Scientist: The target is an acyl-homoserine-lactone synthase from Streptomycetaceae.

Target sequence: MHRIVAGRPADPHLPGELRDAMFRLRHQVFHERLRWQVRSRNGRERDSFDDLDPVYVIGCHTESGTVTASLRMLPTTGPYMLRDVFPQALRGAPAPCDPQTWEISRLCVTRPAHVRGSGYELTQRLLAAAAEYAAGEAVHSFVAISQVTVERMAAGAGVPSRRFGDGRSVLLGELACTAYSMPVSALSMR

Starting minibinder: MYKESELSEPVDVNPAAVLSFANARIEDLGENRYLVEDGDRAYLVRVRDGKVKVWPLSPEQRR

Colleague: All structures and binding changes here come from a model's predictions for each variant, not from measurements.

Scientist: The first trial is V11E/Y34F. The binder's loop residue V11 grazes target V115, G117 and Y120, while Y34, on its second strand, rests on target M153. True or false: predicted binding stays about the same?

Colleague: False; it improves, and this becomes the best design so far. E11 lies against target G117 and Y120 and hydrogen-bonds to S118. F34 keeps M153 and adds R152. New polar bonds or a more hydrophobic ring could each help, but the pair isn't separated.

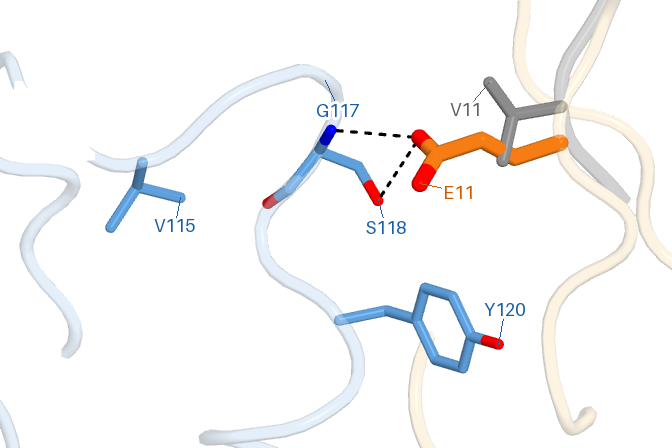
V11E near target V115, G117, S118 and Y120, with the old side chain gray, the new one orange and target residues blue. Dashes in these pictures mark polar contacts in a single prediction; the discussion ignores those that don't recur across predictions.

Scientist: Next comes L19F/V47A. L19, in the binder's helix, touches target L127; V47, on the third strand, touches target M153, G156 and A157. What's the predicted verdict?

Colleague: Beneficial, so both mutations carry forward. F19 reaches beyond L127 to target V150 and A154, plausibly filling a hydrophobic hollow that leucine leaves partly empty. The smaller A47 still meets M153 and A157. E11 loses its bonds to S118, so those appear dispensable.

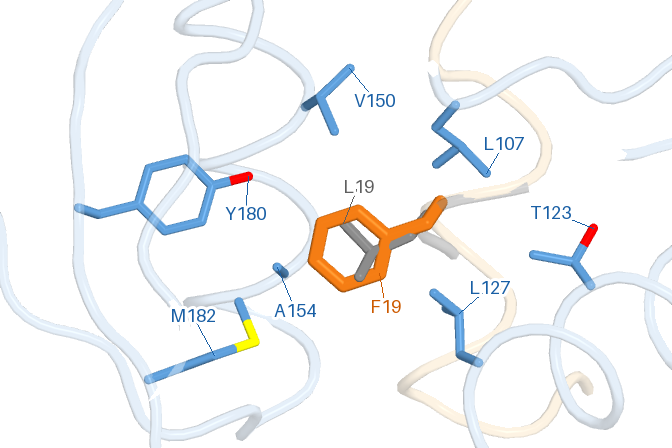
L19F among target L127, V150, A154 and M182.

Scientist: Take F19I/D38Q/R48K. F19 contacts target L127, V150 and A154. The binder's strand residue D38 forms salt bridges with target R33 and R111, and R48 bonds to target G156, backbone to backbone. If I introduce these, does predicted binding go down?

Colleague: Yes, it drops sharply, and the variant is set aside. I19 keeps only L127, and uncharged Q38 loses both salt bridges. K48 preserves the backbone bond, making the lost packing and charge pairing the likelier causes.

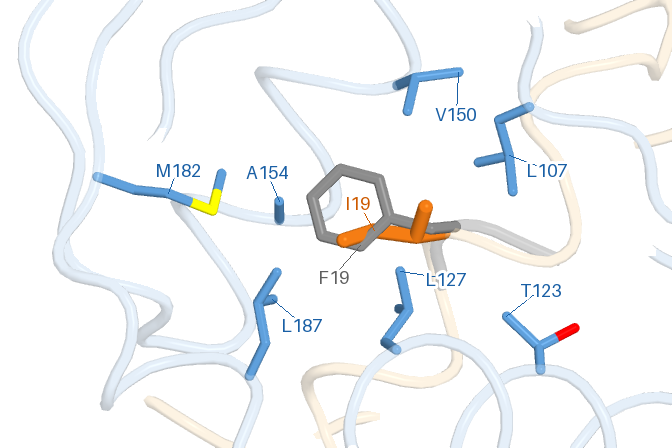
F19I with target L127, V150 and A154.

Scientist: Assess whether A16V/A22V/L35Y damages modelled binding. In the binder's helix, A16 only brushes target T123, L127, V159 and L187. Loop residue A22 touches target L107 and bonds through its backbone to Q147. L35, on the second strand, has no consistent target contact.

Colleague: It doesn't; predicted binding improves, and all three join the best design so far. V16 settles against target L127 and L187, a natural match for a larger nonpolar side chain. V22 keeps alanine's contacts, and Y35 stays off the interface. That points toward V16, without isolating it.

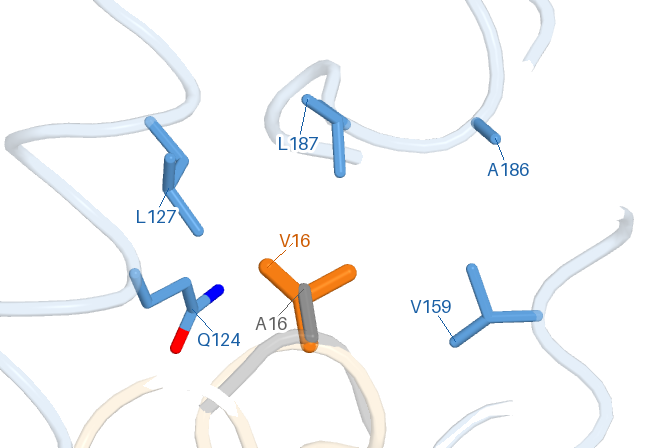
A16V beside target L127, V159 and L187.

Scientist: Would D38E/Y43E count as a predicted downgrade? In the current design, these binder strand residues make only glancing contacts, D38 with target R33, and Y43 with target R111 and Y120.

Colleague: No, it's essentially a lateral move, and isn't kept. E38 forms salt bridges with both arginines, while E43 pairs with R111 and hydrogen-bonds to Y120. The cost of stripping water from charged groups may cancel what those pairs offer.

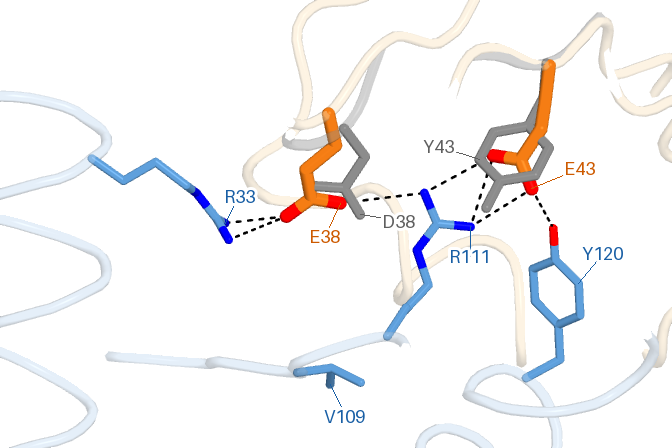
D38E/Y43E with target R33, R111 and Y120.

Scientist: In I26V/Q61L, the binder's I26, on its first strand, lies against target T149 and M153. Q61, near the binder's end, has no lasting target contact. I claim the variant and the best design so far are predicted to bind about equally. True or false?

Colleague: True, so nothing is carried forward. V26 loses M153 but keeps T149 and adds a backbone hydrogen bond to it, perhaps an even trade. L61 makes no steady contact either.

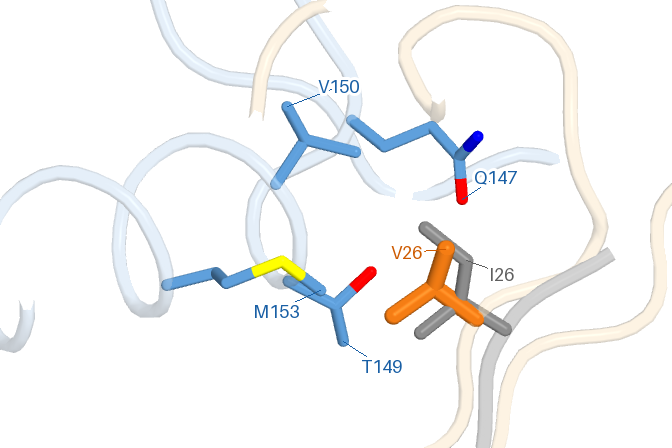
I26V near target T149 and M153.

Scientist: What verdict does the model give N14D/V22A? N14, just before the binder's helix, touches target Q124. V22 contacts target L107, with a backbone bond to Q147.

Colleague: Neutral, and the best design so far stays. D14 gains a hydrogen bond to Q124 and a salt bridge with target R190, with no net predicted benefit. A22 retains both of valine's contacts, suggesting that this position needs little side chain.

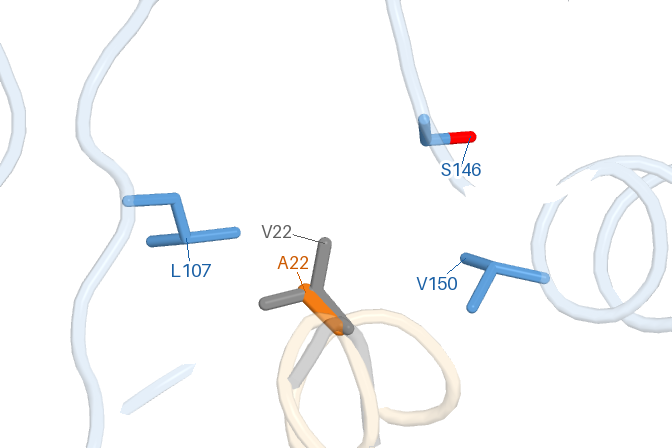
V22A near target L107, S146 and V150.

Scientist: Consider V16A/F19I in the binder's helix. V16 sits against target L127 and L187, and F19 against L127, V150, A154 and now M182. Do these mutations lower predicted binding?

Colleague: Yes, it falls, and they're dropped. A16 merely skims the target, and I19 again holds only L127. Both shrink side chains facing the same hydrophobic patch, probably leaving it underfilled.

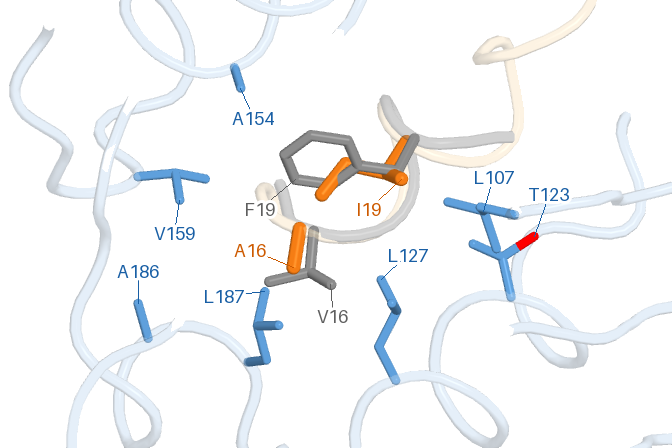
F19I/V16A with target L127, A154 and L187.

Scientist: Does V13I/A17V/S20I harm modelled binding? The binder's loop residue V13 and helix residues A17 and S20 all touch target Y120. S20 also contacts and hydrogen-bonds to target T123.

Colleague: It does; predicted binding suffers, so these aren't kept. All three still touch Y120, with V17 adding target Q124 and I20 adding G119. But the T123 hydrogen bond goes, binder F21 loses Y120 and M153, and F19 loses M182. Extra bulk may nudge the helix out of its close fit.

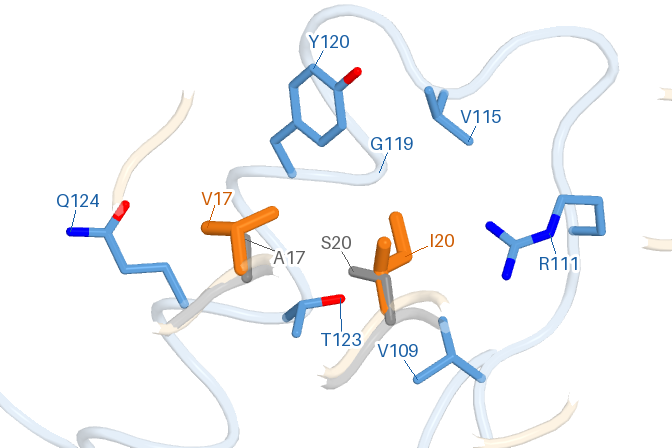
S20I/A17V beside target G119, Y120, T123 and Q124.

Scientist: Now V16Y/S20H/F34L. The binder's V16 contacts target L127 and L187, S20 meets target Y120 and T123, and F34 covers target R152 and M153. Should we consider this a predicted downgrade?

Colleague: Yes, a large one, and it's discarded. The model can't place this binder reliably, so there are no new contacts to interpret. Rings at 16 and 20 might crowd the helix, and leucine might cover less than F34, but that's conjecture.

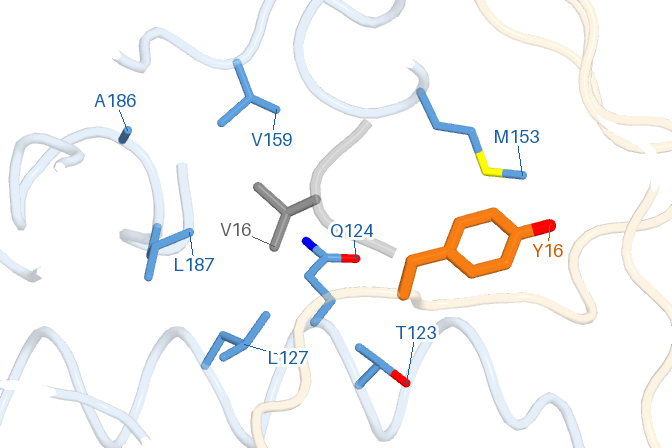
V16Y, with the variant laid onto the earlier design's pose, near target Q124, L127 and L187.

Scientist: I26Y/V45W changes two binder strands. I26 touches target T149 and M153, and V45 also touches M153. True or false: this variant should bind about as well as the best design so far?

Colleague: False; it's predicted to bind worse and isn't adopted. Y26 adds target Q147 and V150, and W45 stays on M153. Elsewhere, however, binder V16 loses L127, N23 loses V29 and F34 loses R152. The larger rings seem to gain local contact by shifting other parts of the interface.

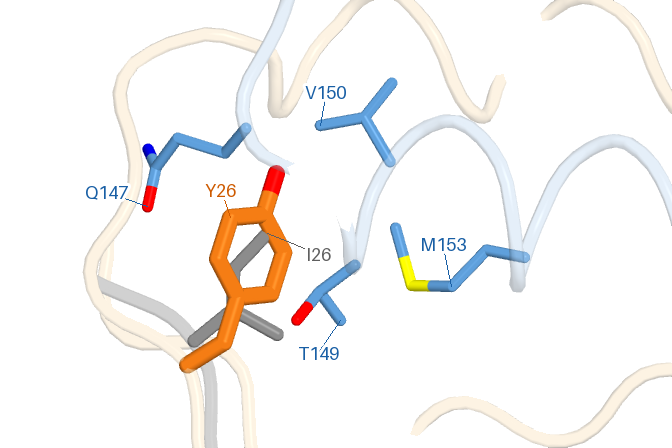
I26Y with target Q147, T149, V150 and M153.

Scientist: And the predicted verdict on F34T/A47D? On neighboring binder strands, F34 lies against target R152 and M153, and A47 against M153 and A157.

Colleague: Strongly detrimental, so the best design so far stands. T34 only grazes target T149, and D47 hardly reaches R152. Both lose M153, and binder V22 loses its backbone bond to Q147. Polar groups probably suit this nonpolar face of the target's helix poorly, especially a charged aspartate.

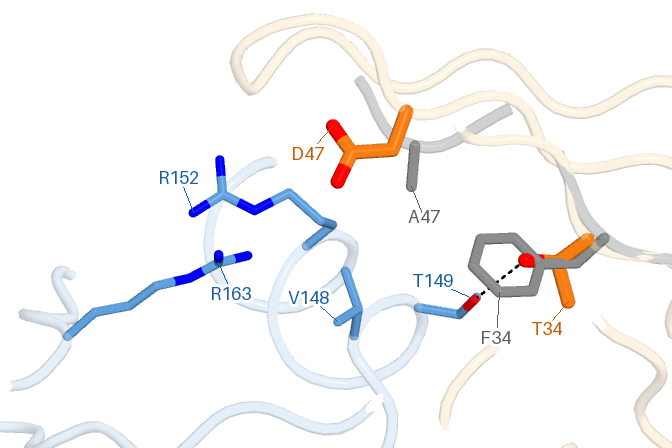
A47D/F34T, with the old binder laid onto the new pose, near target T149 and R152.

Scientist: F34V/A47S replaces the same binder residues, which share target M153 and flank it at R152 and A157. If I introduce it, does expected binding go down?

Colleague: Yes, steeply, and it's left behind. No dependable bound arrangement emerges. Every variant lacking a ring at 34 has fared much worse, which suggests that broad aromatic cover matters there, though other mutations always come along. Here serine's polarity could contribute too.

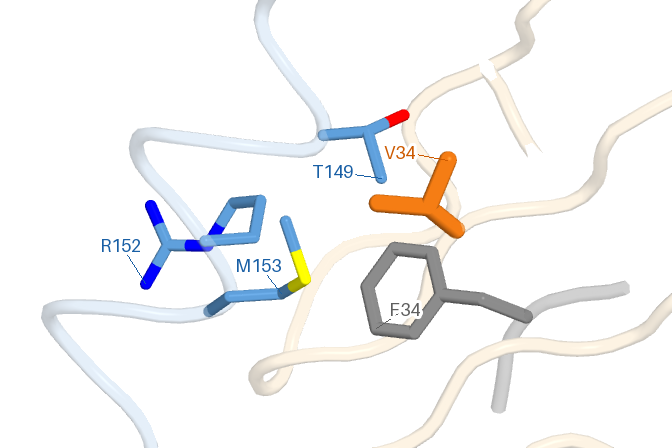
F34V near target T149, R152 and M153.

Scientist: Assess whether P15L/F19L hurts predicted binding. P15 starts the binder's helix and touches target A157, while F19 spans target L127, V150, A154 and M182.

Colleague: It does, severely, and neither mutation stays. L15 keeps A157, but L19 reaches only L127, and binder D49 loses its backbone bond to target G156. Like isoleucine, leucine appears too small to replace the ring. Removing proline may also alter how the helix begins.

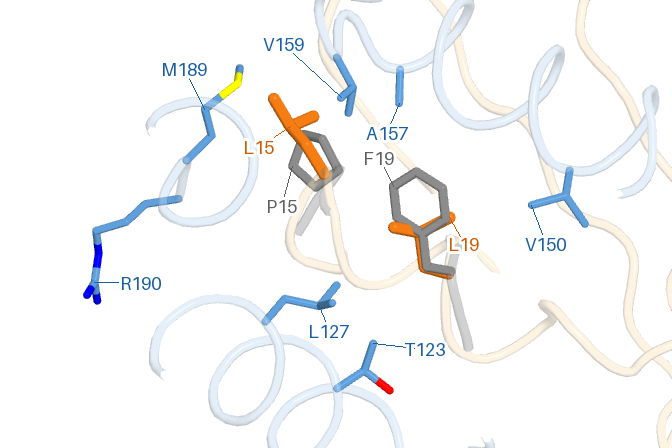
F19L/P15L with target L127, V150 and A157.

Scientist: Is V18N/D28N/R48M a step down in the predictions? The binder's helix residue V18 contacts target M153 and A154. On the strands, D28 forms a salt bridge with target R152, and R48 now just brushes target G156.

Colleague: Yes, a big step down, so it isn't kept. N18 loses A154 and puts a polar amide against M153, and N28 gives up the salt bridge. M48 makes a backbone bond to G156. The mutations at 18 and 28 are both plausible causes.

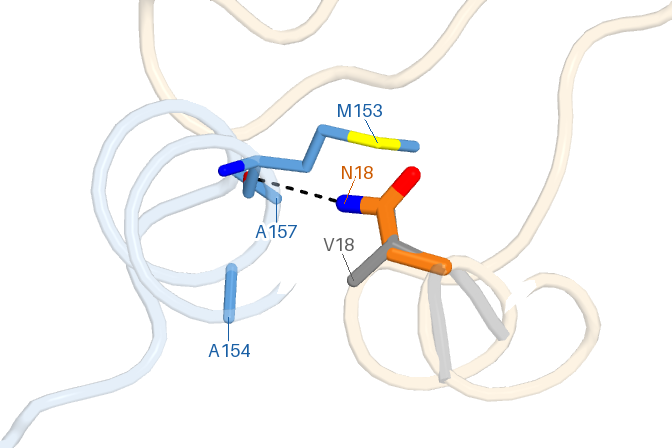
V18N beside target M153, A154 and A157.

Scientist: Take S20G/F21Y in the binder's helix. S20 touches target Y120 and hydrogen-bonds to T123, and F21 contacts target Y120 and M153. My claim is that predicted binding is about equal to the best design so far. True or false?

Colleague: True, and the variant isn't taken up. G20 loses the hydrogen bond and most contact. Y21 keeps both ring contacts and adds a hydrogen bond to Y120, while binder F19 gains target V159, Y180 and L187. Those gains may offset the loss, so serine's bond doesn't look essential.

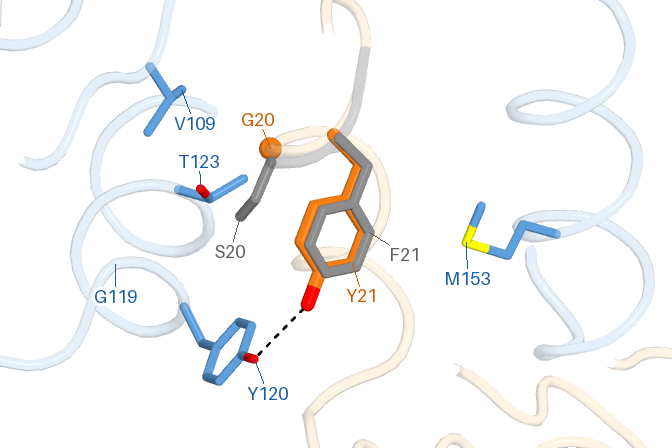
F21Y/S20G with target Y120, T123 and M153.

Scientist: Which design comes out best overall?

Colleague: The one from the fourth trial, carrying V11E/A16V/L19F/A22V/Y34F/L35Y/V47A. It has a confidently modelled interface and is predicted to bind far better than the start.

Its sequence is: MYKESELSEPEDVNPVAVFSFVNARIEDLGENRFYVEDGDRAYLVRARDGKVKVWPLSPEQRR

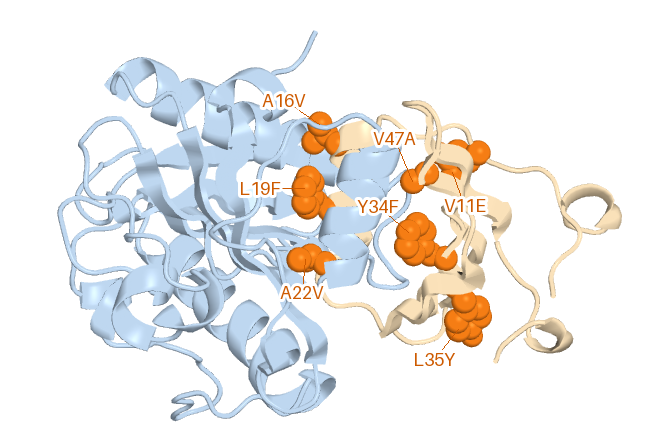
The whole final complex, with the target pale blue, the binder pale orange and side chains that differ from the start as orange spheres.

Scientist: So what does this target want from a binder?

Colleague: The predictions favor closely fitted hydrophobic packing, although mutations always come in groups, so individual roles are inferred. On the binder's helix, they favor phenylalanine at 19 against target L127, V150, A154 and M182, and valines at 16 and 18. Position 21 suits a ring against target Y120 and M153, with small residues at 17 and 20.

On the binder's strands, they favor an aromatic at 34, alanine at 47 and medium-sized nonpolar residues at 26 and 45, all around target M153. D28 looks worth keeping opposite target R152, as do the backbone bonds from binder 22 and 24 to target Q147. Additional salt bridges bring no clear predicted gain.

The predictions argue against shrinking 19 or 34, placing polar groups at 18 or 47, and adding bulk at 20 or at 26 and 45 together.